Scientist: The target is the ATP-dependent Clp protease adapter protein ClpS from Cyanophyceae: MSVETVQKSATVRKIAPRYRVLLHNDEFNSMEYVVQVLIKTVPSLTQPQAVSIMMEAHTNGLALVITCAQEHAEFYCETLKTHGLISTIEPDE

The starting minibinder is: SSPEEEEDSRRLREALILYYRAIQRGDEEAAAEYRRRAFEIIKKVRPDISEEDLNEAFLVLEALAIAEEEQQ

Computed backbone of the complex, before any changes:
């Protein structure tokens, strides 16, 4: 419980174990499909945000989708993969 | 997403549909204005977007808007 009480600081909520959900370049699915899957999977994303993420993966090979709690990150990543996208997660240092 | 982000998303969708309709009726002046509005919102989301990526993003977003409109 060395929690320094998680509630001690607003930043502690941001420091709780978090993972980055990443989208990798996808040459198998249409850009439209990729965007639709992102919006369906991650409800906090708007269409312009999802298009921006898709374009970044297309251009740079990799894009950050969202940073969130581990259980959510695992769920998003698995859901993206179930829909045929290439996704990984990694700890948010 | 924030209320502002949701409003921008709504305005973007509206601009894209109006753009599509303007193109269909041959109204080049209106189409140019709606395209400009859509570009403004896309650049707000991604300020460092290249012109090439901006054009591509616009086409993808338009296709999505048309597809949703044609469903109903």

All structures and binding effects here are computed, not measured.

What happens with the binder edits Glu5→Met and Leu64→Glu?

Colleague: Predicted binding is greatly reduced. Originally, Glu5 in helix 1 hydrogen-bonds to target Gln49, and Leu64 in helix 3 rests against target Glu32, Val35 and Gln36. The variant cannot be placed reliably. A carboxylate may suit the neighbourhood of Val35 and Glu32 poorly, but either edit could be responsible.

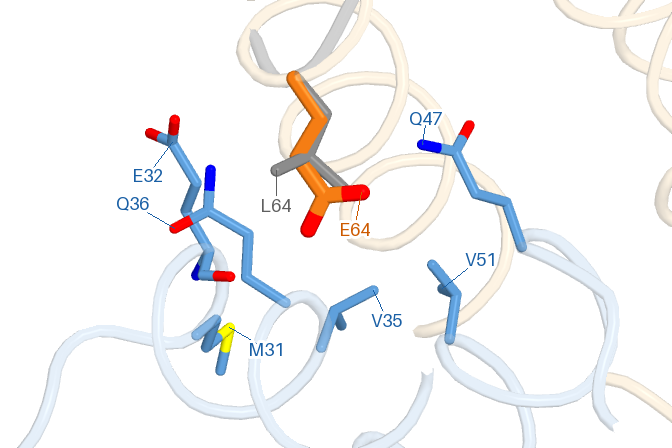
Leu64→Glu overlaid on the earlier pose near target Glu32, Val35 and Gln36, with the old side chain gray, the new one orange and target residues blue. Here and below, any dashes link polar atoms that lie close in one sampled model; the text goes by what most predictions agree on, which may be fewer bonds.

Scientist: What about Ser9→Ala, in helix 1?

Colleague: This variant is expected to be a much stronger binder and becomes the incumbent. Both side chains sit against target Thr46 and Pro48. With the partners unchanged, the likely explanation is that a small nonpolar group suits the proline ring better than a hydroxyl does. Alanine also favors helices.

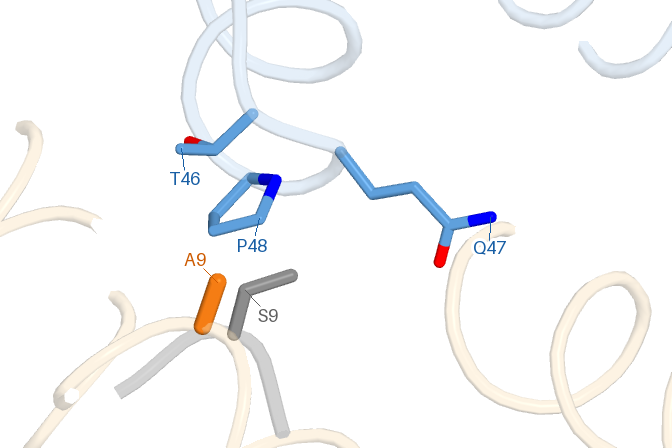
Ser9→Ala beside target Thr46 and Pro48.

Scientist: And Arg46→Gln with Ala67→Arg?

Colleague: The pair is predicted to be beneficial, and both edits are kept. In a binder loop, Arg46 leans on target Glu56, whereas Gln46 hydrogen-bonds to target Ser52. In helix 3, Ala67 has no stable partner, while Arg67 forms a salt bridge with target Glu32. Either new interaction could account for the gain.

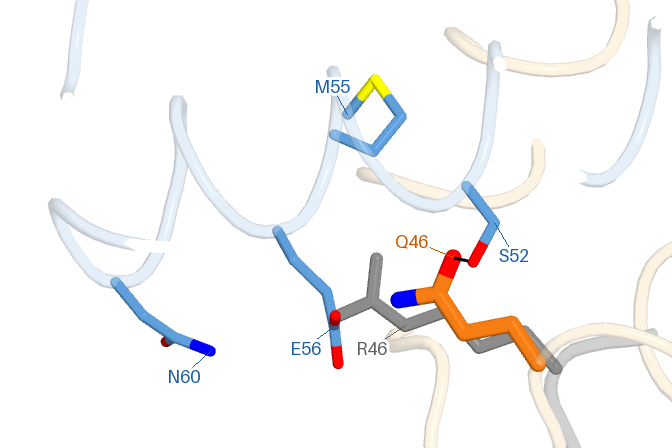
Arg46→Gln near target Ser52 and Glu56.

Scientist: How do Glu5→Leu and Ala57→Met fare?

Colleague: They give a far poorer predicted binder. It adopts another pose, in which neither new residue keeps a target contact. Glu5's hydrogen bond to target Gln49 is gone. Ala57, in helix 3, only grazes target Val51 and Met55 in the incumbent, yet there may be too little room for methionine.

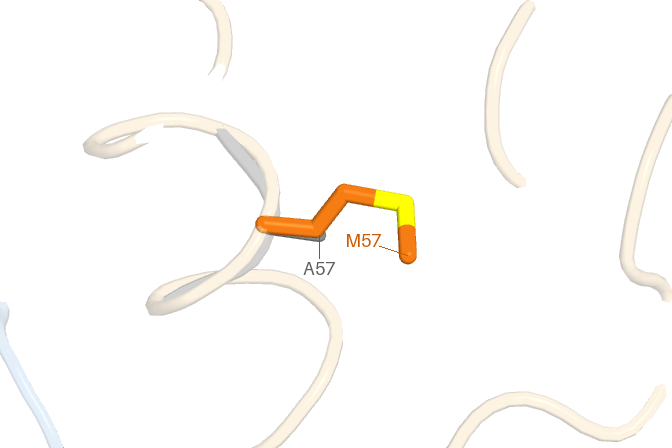
Ala57→Met, with the old binder overlaid on the new pose and no target residue close enough to draw.

Scientist: What does Leu64→Tyr do?

Colleague: It is expected to reduce affinity sharply. Tyrosine meets target Val35 and Gln36 just as leucine does, so the contacts don't explain the loss. Perhaps the larger, rigid ring fits that surface less well.

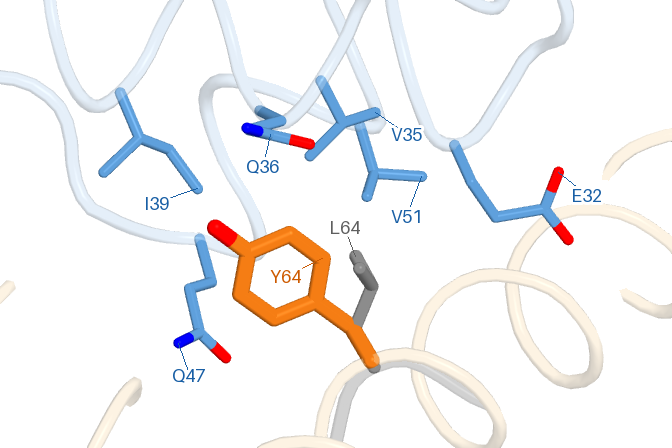
Leu64→Tyr beside target Val35 and Gln36.

Scientist: Suppose the edits are Ser1→Asp and Asp53→Leu.

Colleague: That variant is expected to be a much weaker binder. The incumbent's Ser1 makes a backbone hydrogen bond with target Ser44, and its Asp53, in helix 3, touches target Met55 and hydrogen-bonds to target Thr59. No dependable arrangement emerges after the edits. Leucine's side chain cannot bond to Thr59, which may be part of the cause.

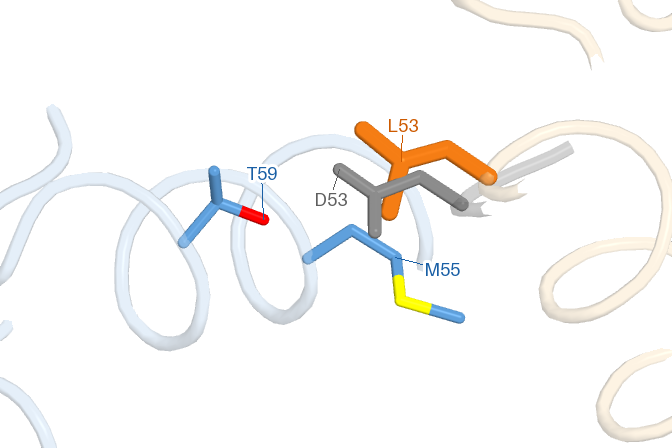
Asp53→Leu near target Met55 and Thr59.

Scientist: What about Asp53→Arg with Ala57→Glu?

Colleague: Together they are predicted to be strongly deleterious, and the binding mode becomes uncertain. Arginine removes the carboxylate that bonds to target Thr59, while glutamate would bring a charge close to the target's nonpolar Val51 and Met55. Both are plausible costs.

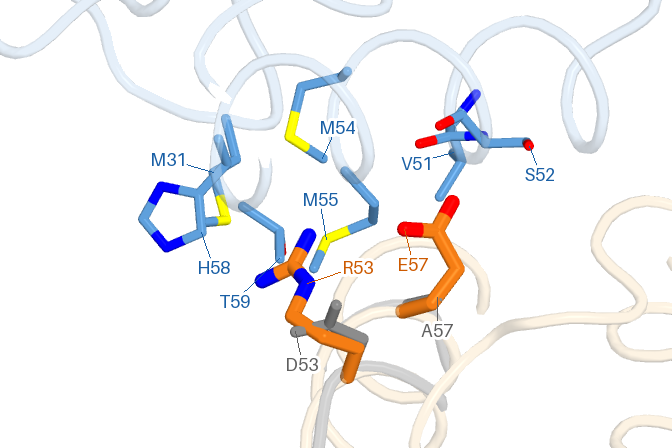
Asp53→Arg and Ala57→Glu overlaid on the earlier pose near target Val51, Met55 and Thr59.

Scientist: And Leu64→Tyr combined with Glu68→Gln?

Colleague: Predicted binding is severely reduced. In the incumbent, Leu64 covers target Val35 and Gln36, and Glu68, a helical turn along, hydrogen-bonds to target Gln47. The variant has no trustworthy placement. Since tyrosine alone is already costly, this says little about glutamine.

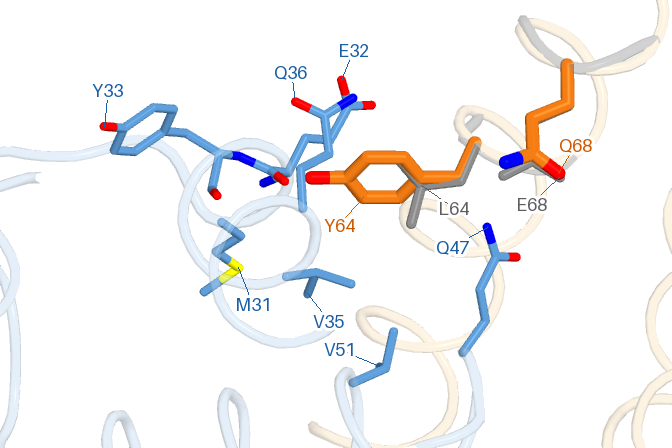
Leu64→Tyr and Glu68→Gln overlaid on the earlier pose near target Val35, Gln36 and Gln47.

Scientist: How does Val60→Ala, in helix 3, compare?

Colleague: It makes a much poorer predicted binder. Valine nestles against target Met31 and Met54, and with alanine no convincing complex forms. Removing two methyl groups probably leaves this hydrophobic patch underfilled.

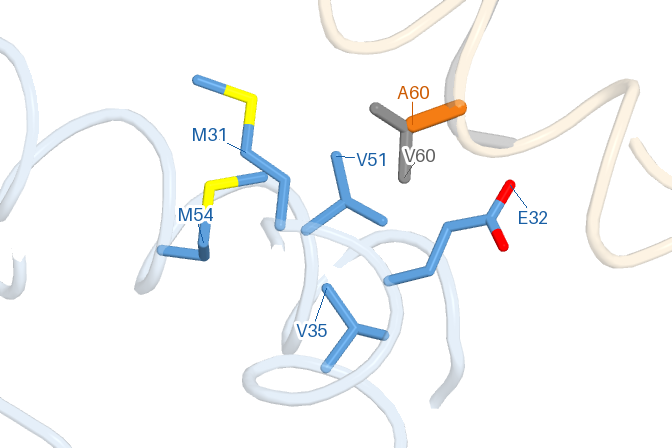
Val60→Ala overlaid on the earlier pose near target Met31 and Met54.

Scientist: What comes of Ala9→Thr?

Colleague: The edit is expected to reduce affinity substantially. Alanine contacts target Thr46 and Pro48, but threonine retains only Pro48. Serine and threonine both trail alanine, which suggests a preference for a small, helix-friendly residue without a hydroxyl.

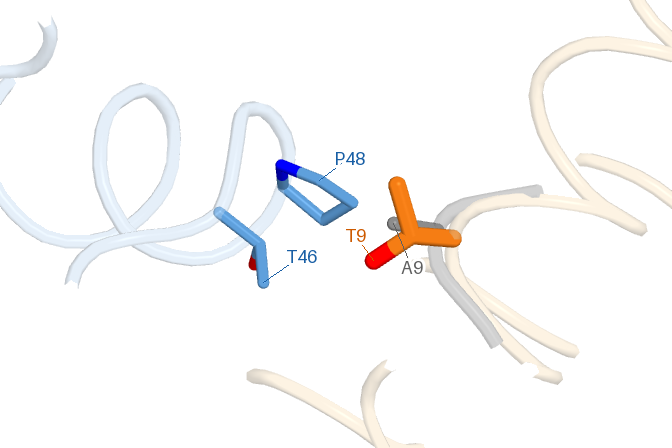
Ala9→Thr beside target Thr46 and Pro48.

Scientist: And Ala9→Ser with Gln46→Arg?

Colleague: Restoring these starting residues is predicted to be highly deleterious. Ser9 still touches target Thr46 and Pro48. Arg46 lies against target Ser52 and Glu56 but lacks glutamine's hydrogen bond to Ser52. The result agrees with alanine's earlier advantage, leaving glutamine's share unresolved.

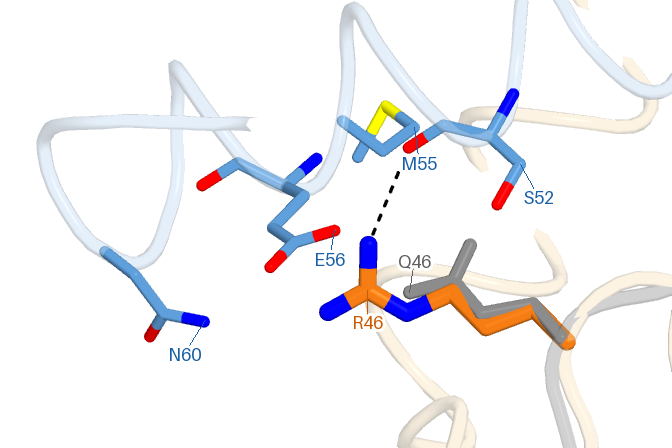
Gln46→Arg near target Ser52 and Glu56.

Scientist: What do Glu5→Leu and Glu6→Gln do in helix 1?

Colleague: A far weaker binder is expected. The pose changes, with Leu5 meeting target Lys14 and the hydrogen bond to target Gln49 gone. Gln6 also loses Glu6's glancing contact with target Thr46. Both Leu5 variants so far move, so the Gln49 bond may help position the binder.

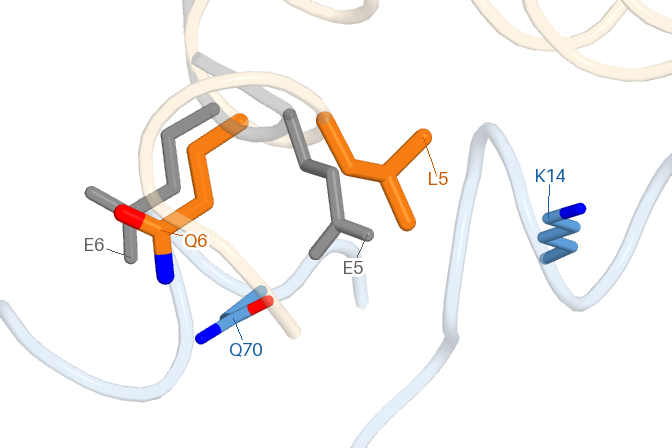
Glu5→Leu and Glu6→Gln near target Lys14 and Gln70, with the old binder overlaid on the new pose.

Scientist: How about Ser1→Asn and Gln46→Leu?

Colleague: Predicted binding is much reduced. Asn1 merely brushes target residues 43 to 46, without Ser1's backbone bond to Ser44. Leu46 touches target Pro48 and Ser52 but loses the hydrogen bond to the latter. Elsewhere, binder Ala57 settles onto target Met55, while binder Ala9, Val45 and Asp53 lose interactions with target Pro48, Gln49 and Thr59, respectively. The disturbance seems to spread across the interface.

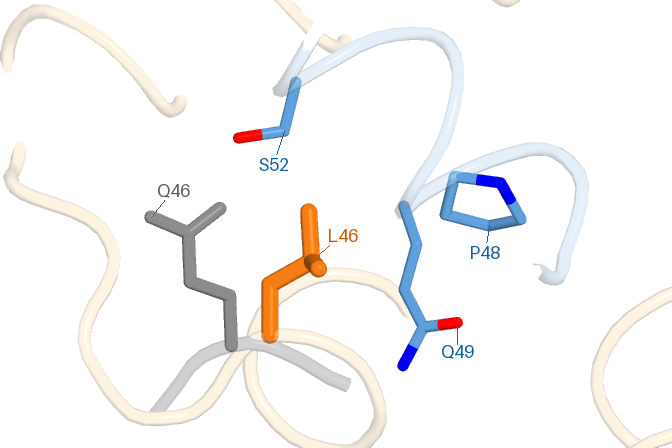
Gln46→Leu near target Pro48, Gln49 and Ser52, with the old binder overlaid on the new pose.

Scientist: What is the effect of Ala9→Trp with Arg67→Gly?

Colleague: They are expected to reduce affinity greatly, and the binder's position is left unclear. Tryptophan is probably too bulky for alanine's place against target Thr46 and Pro48. Glycine removes the salt bridge to target Glu32 and may also loosen helix 3.

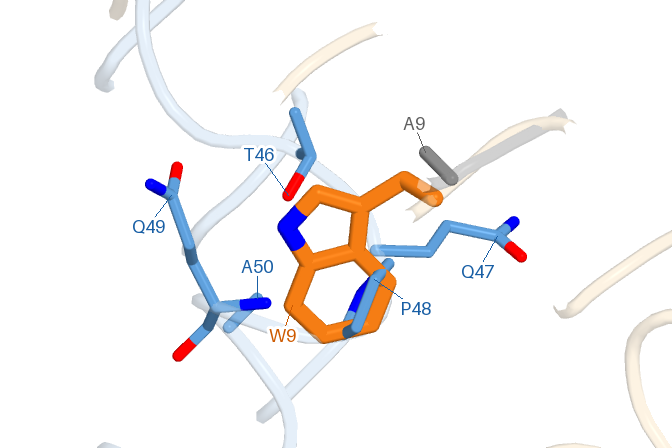
Ala9→Trp overlaid on the earlier pose near target Thr46 and Pro48.

Scientist: And Glu5→Leu with Glu68→Gln?

Colleague: This is a far poorer predicted binder, with no reliable docking. The incumbent's two glutamates hydrogen-bond to target Gln49 and Gln47. Leucine cannot replace the first bond, though glutamine could in principle keep the second. Their effects can't be separated here.

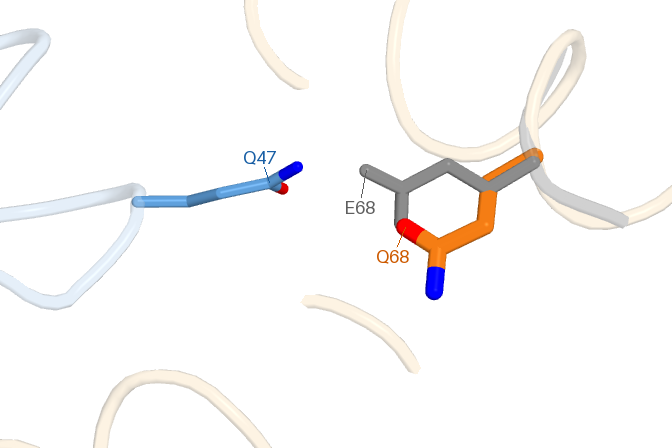
Glu68→Gln overlaid on the earlier pose near target Gln47.

Scientist: What about Val45→Asn, in helix 2, with Leu64→Ser?

Colleague: The combination is predicted to be very deleterious. Val45 normally rests on target Pro48 and Gln49, and Leu64 on target Val35 and Gln36. The variant's contacts are too uncertain to read, but two polar replacements presumably sacrifice hydrophobic packing.

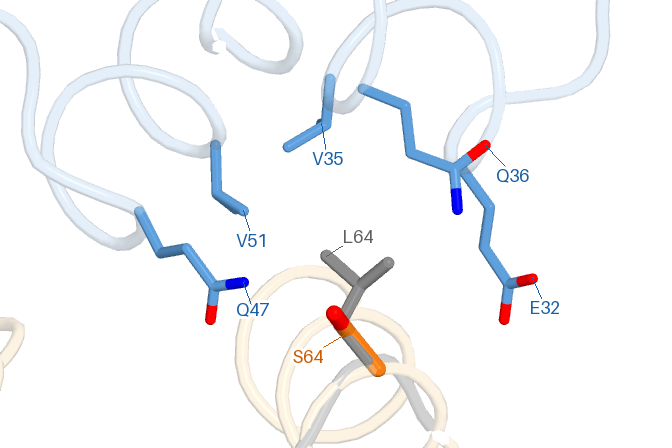
Leu64→Ser overlaid on the earlier pose near target Val35 and Gln36.

Scientist: How do Asn55→Glu and Arg67→Ala fare?

Colleague: Predicted binding is essentially unchanged, and the incumbent stays. Binder position 55, in helix 3, has no lasting target contact either way, and alanine gives up the salt bridge to target Glu32. That bridge may be worth little, unless Glu55 compensates. This hints that Gln46 mattered more in the earlier paired gain, without proving it.

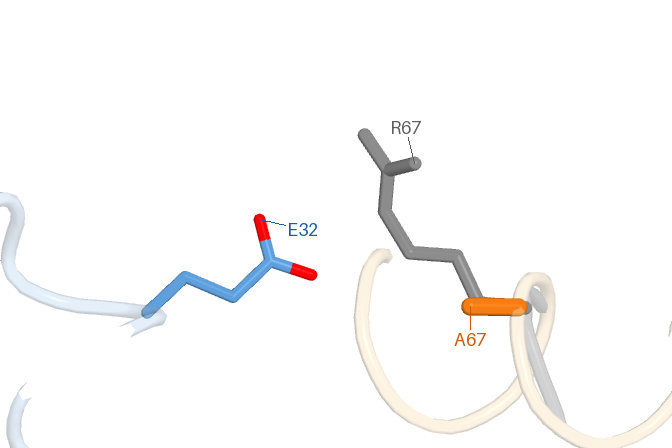
Arg67→Ala near target Glu32.

Scientist: What happens with Glu5→Asp and Glu56→Met?

Colleague: They are expected to enhance affinity, and both join the incumbent. Asp5 preserves the hydrogen bond to target Gln49 with a shorter side chain. In helix 3, Met56 lies against target Met31 and Met55, as glutamate did. A flexible nonpolar chain plausibly suits those methionines better, although neither edit appears alone.

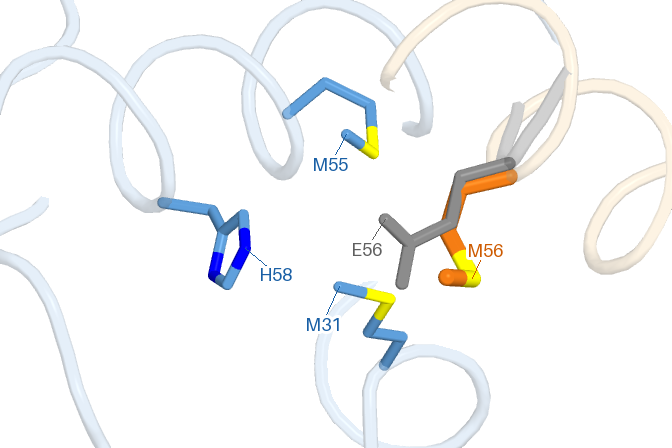
Binder Glu56→Met beside target Met31, Met55 and His58.

Scientist: And Asp53→Lys?

Colleague: That variant is expected to be a much weaker binder. Lysine touches target Met55 and Thr59, but aspartate's hydrogen bond to Thr59 disappears. A need for a short hydrogen-bond acceptor would explain this and also fit the leucine and arginine variants.

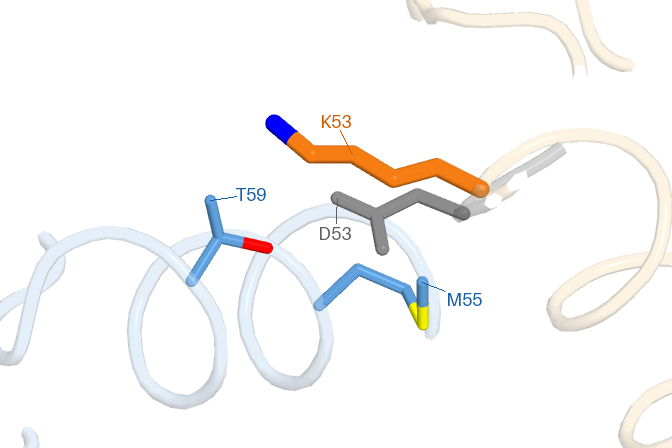
Asp53→Lys near target Met55 and Thr59.

Scientist: Which design is best overall?

Colleague: The one carrying Glu5→Asp, Ser9→Ala, Arg46→Gln, Glu56→Met and Ala67→Arg. It is a far better predicted binder than the starting design, with a confidently modelled interface.

Its sequence is: SSPEDEEDARRLREALILYYRAIQRGDEEAAAEYRRRAFEIIKKVQPDISEEDLNMAFLVLEALAIREEEQQ

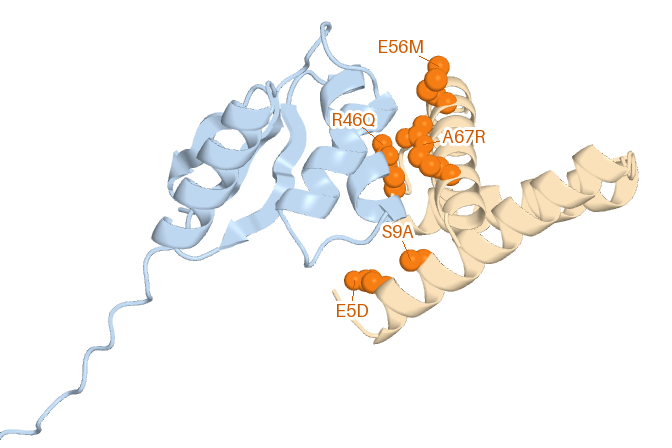
The final complex, with the target pale blue, the binder pale orange and side chains that differ from the start as orange spheres.

Scientist: So what does this target want from a binder?

Colleague: The predictions favor a closely fitted nonpolar face on helix 3: Val60 against target Met31 and Met54, Leu64 against target Val35 and Gln36, and probably Met56 against target Met31 and Met55. They also favor a small alanine at binder position 9, which gathers around target Pro48 with binder Leu12 and Val45. Binder Leu61 covers target Gln47 and Val51, though neither it nor Leu12 is ever varied.

Around this packing, the favored design has hydrogen bonds from binder Asp53 to target Thr59, an acidic residue 5 to target Gln49, Gln46 to target Ser52, Glu68 to target Gln47, and Ser1 to the backbone of target Ser44. Of these, only Asp53 is probed by a single edit. Binder Arg67's salt bridge looks dispensable.

The predictions argue most directly against serine or threonine at binder position 9, lysine at 53, alanine at 60 and tyrosine at 64. Paired edits also suggest avoiding nonpolar residues at 5, larger ones at 9 and 57, and polar ones at 45 and 64.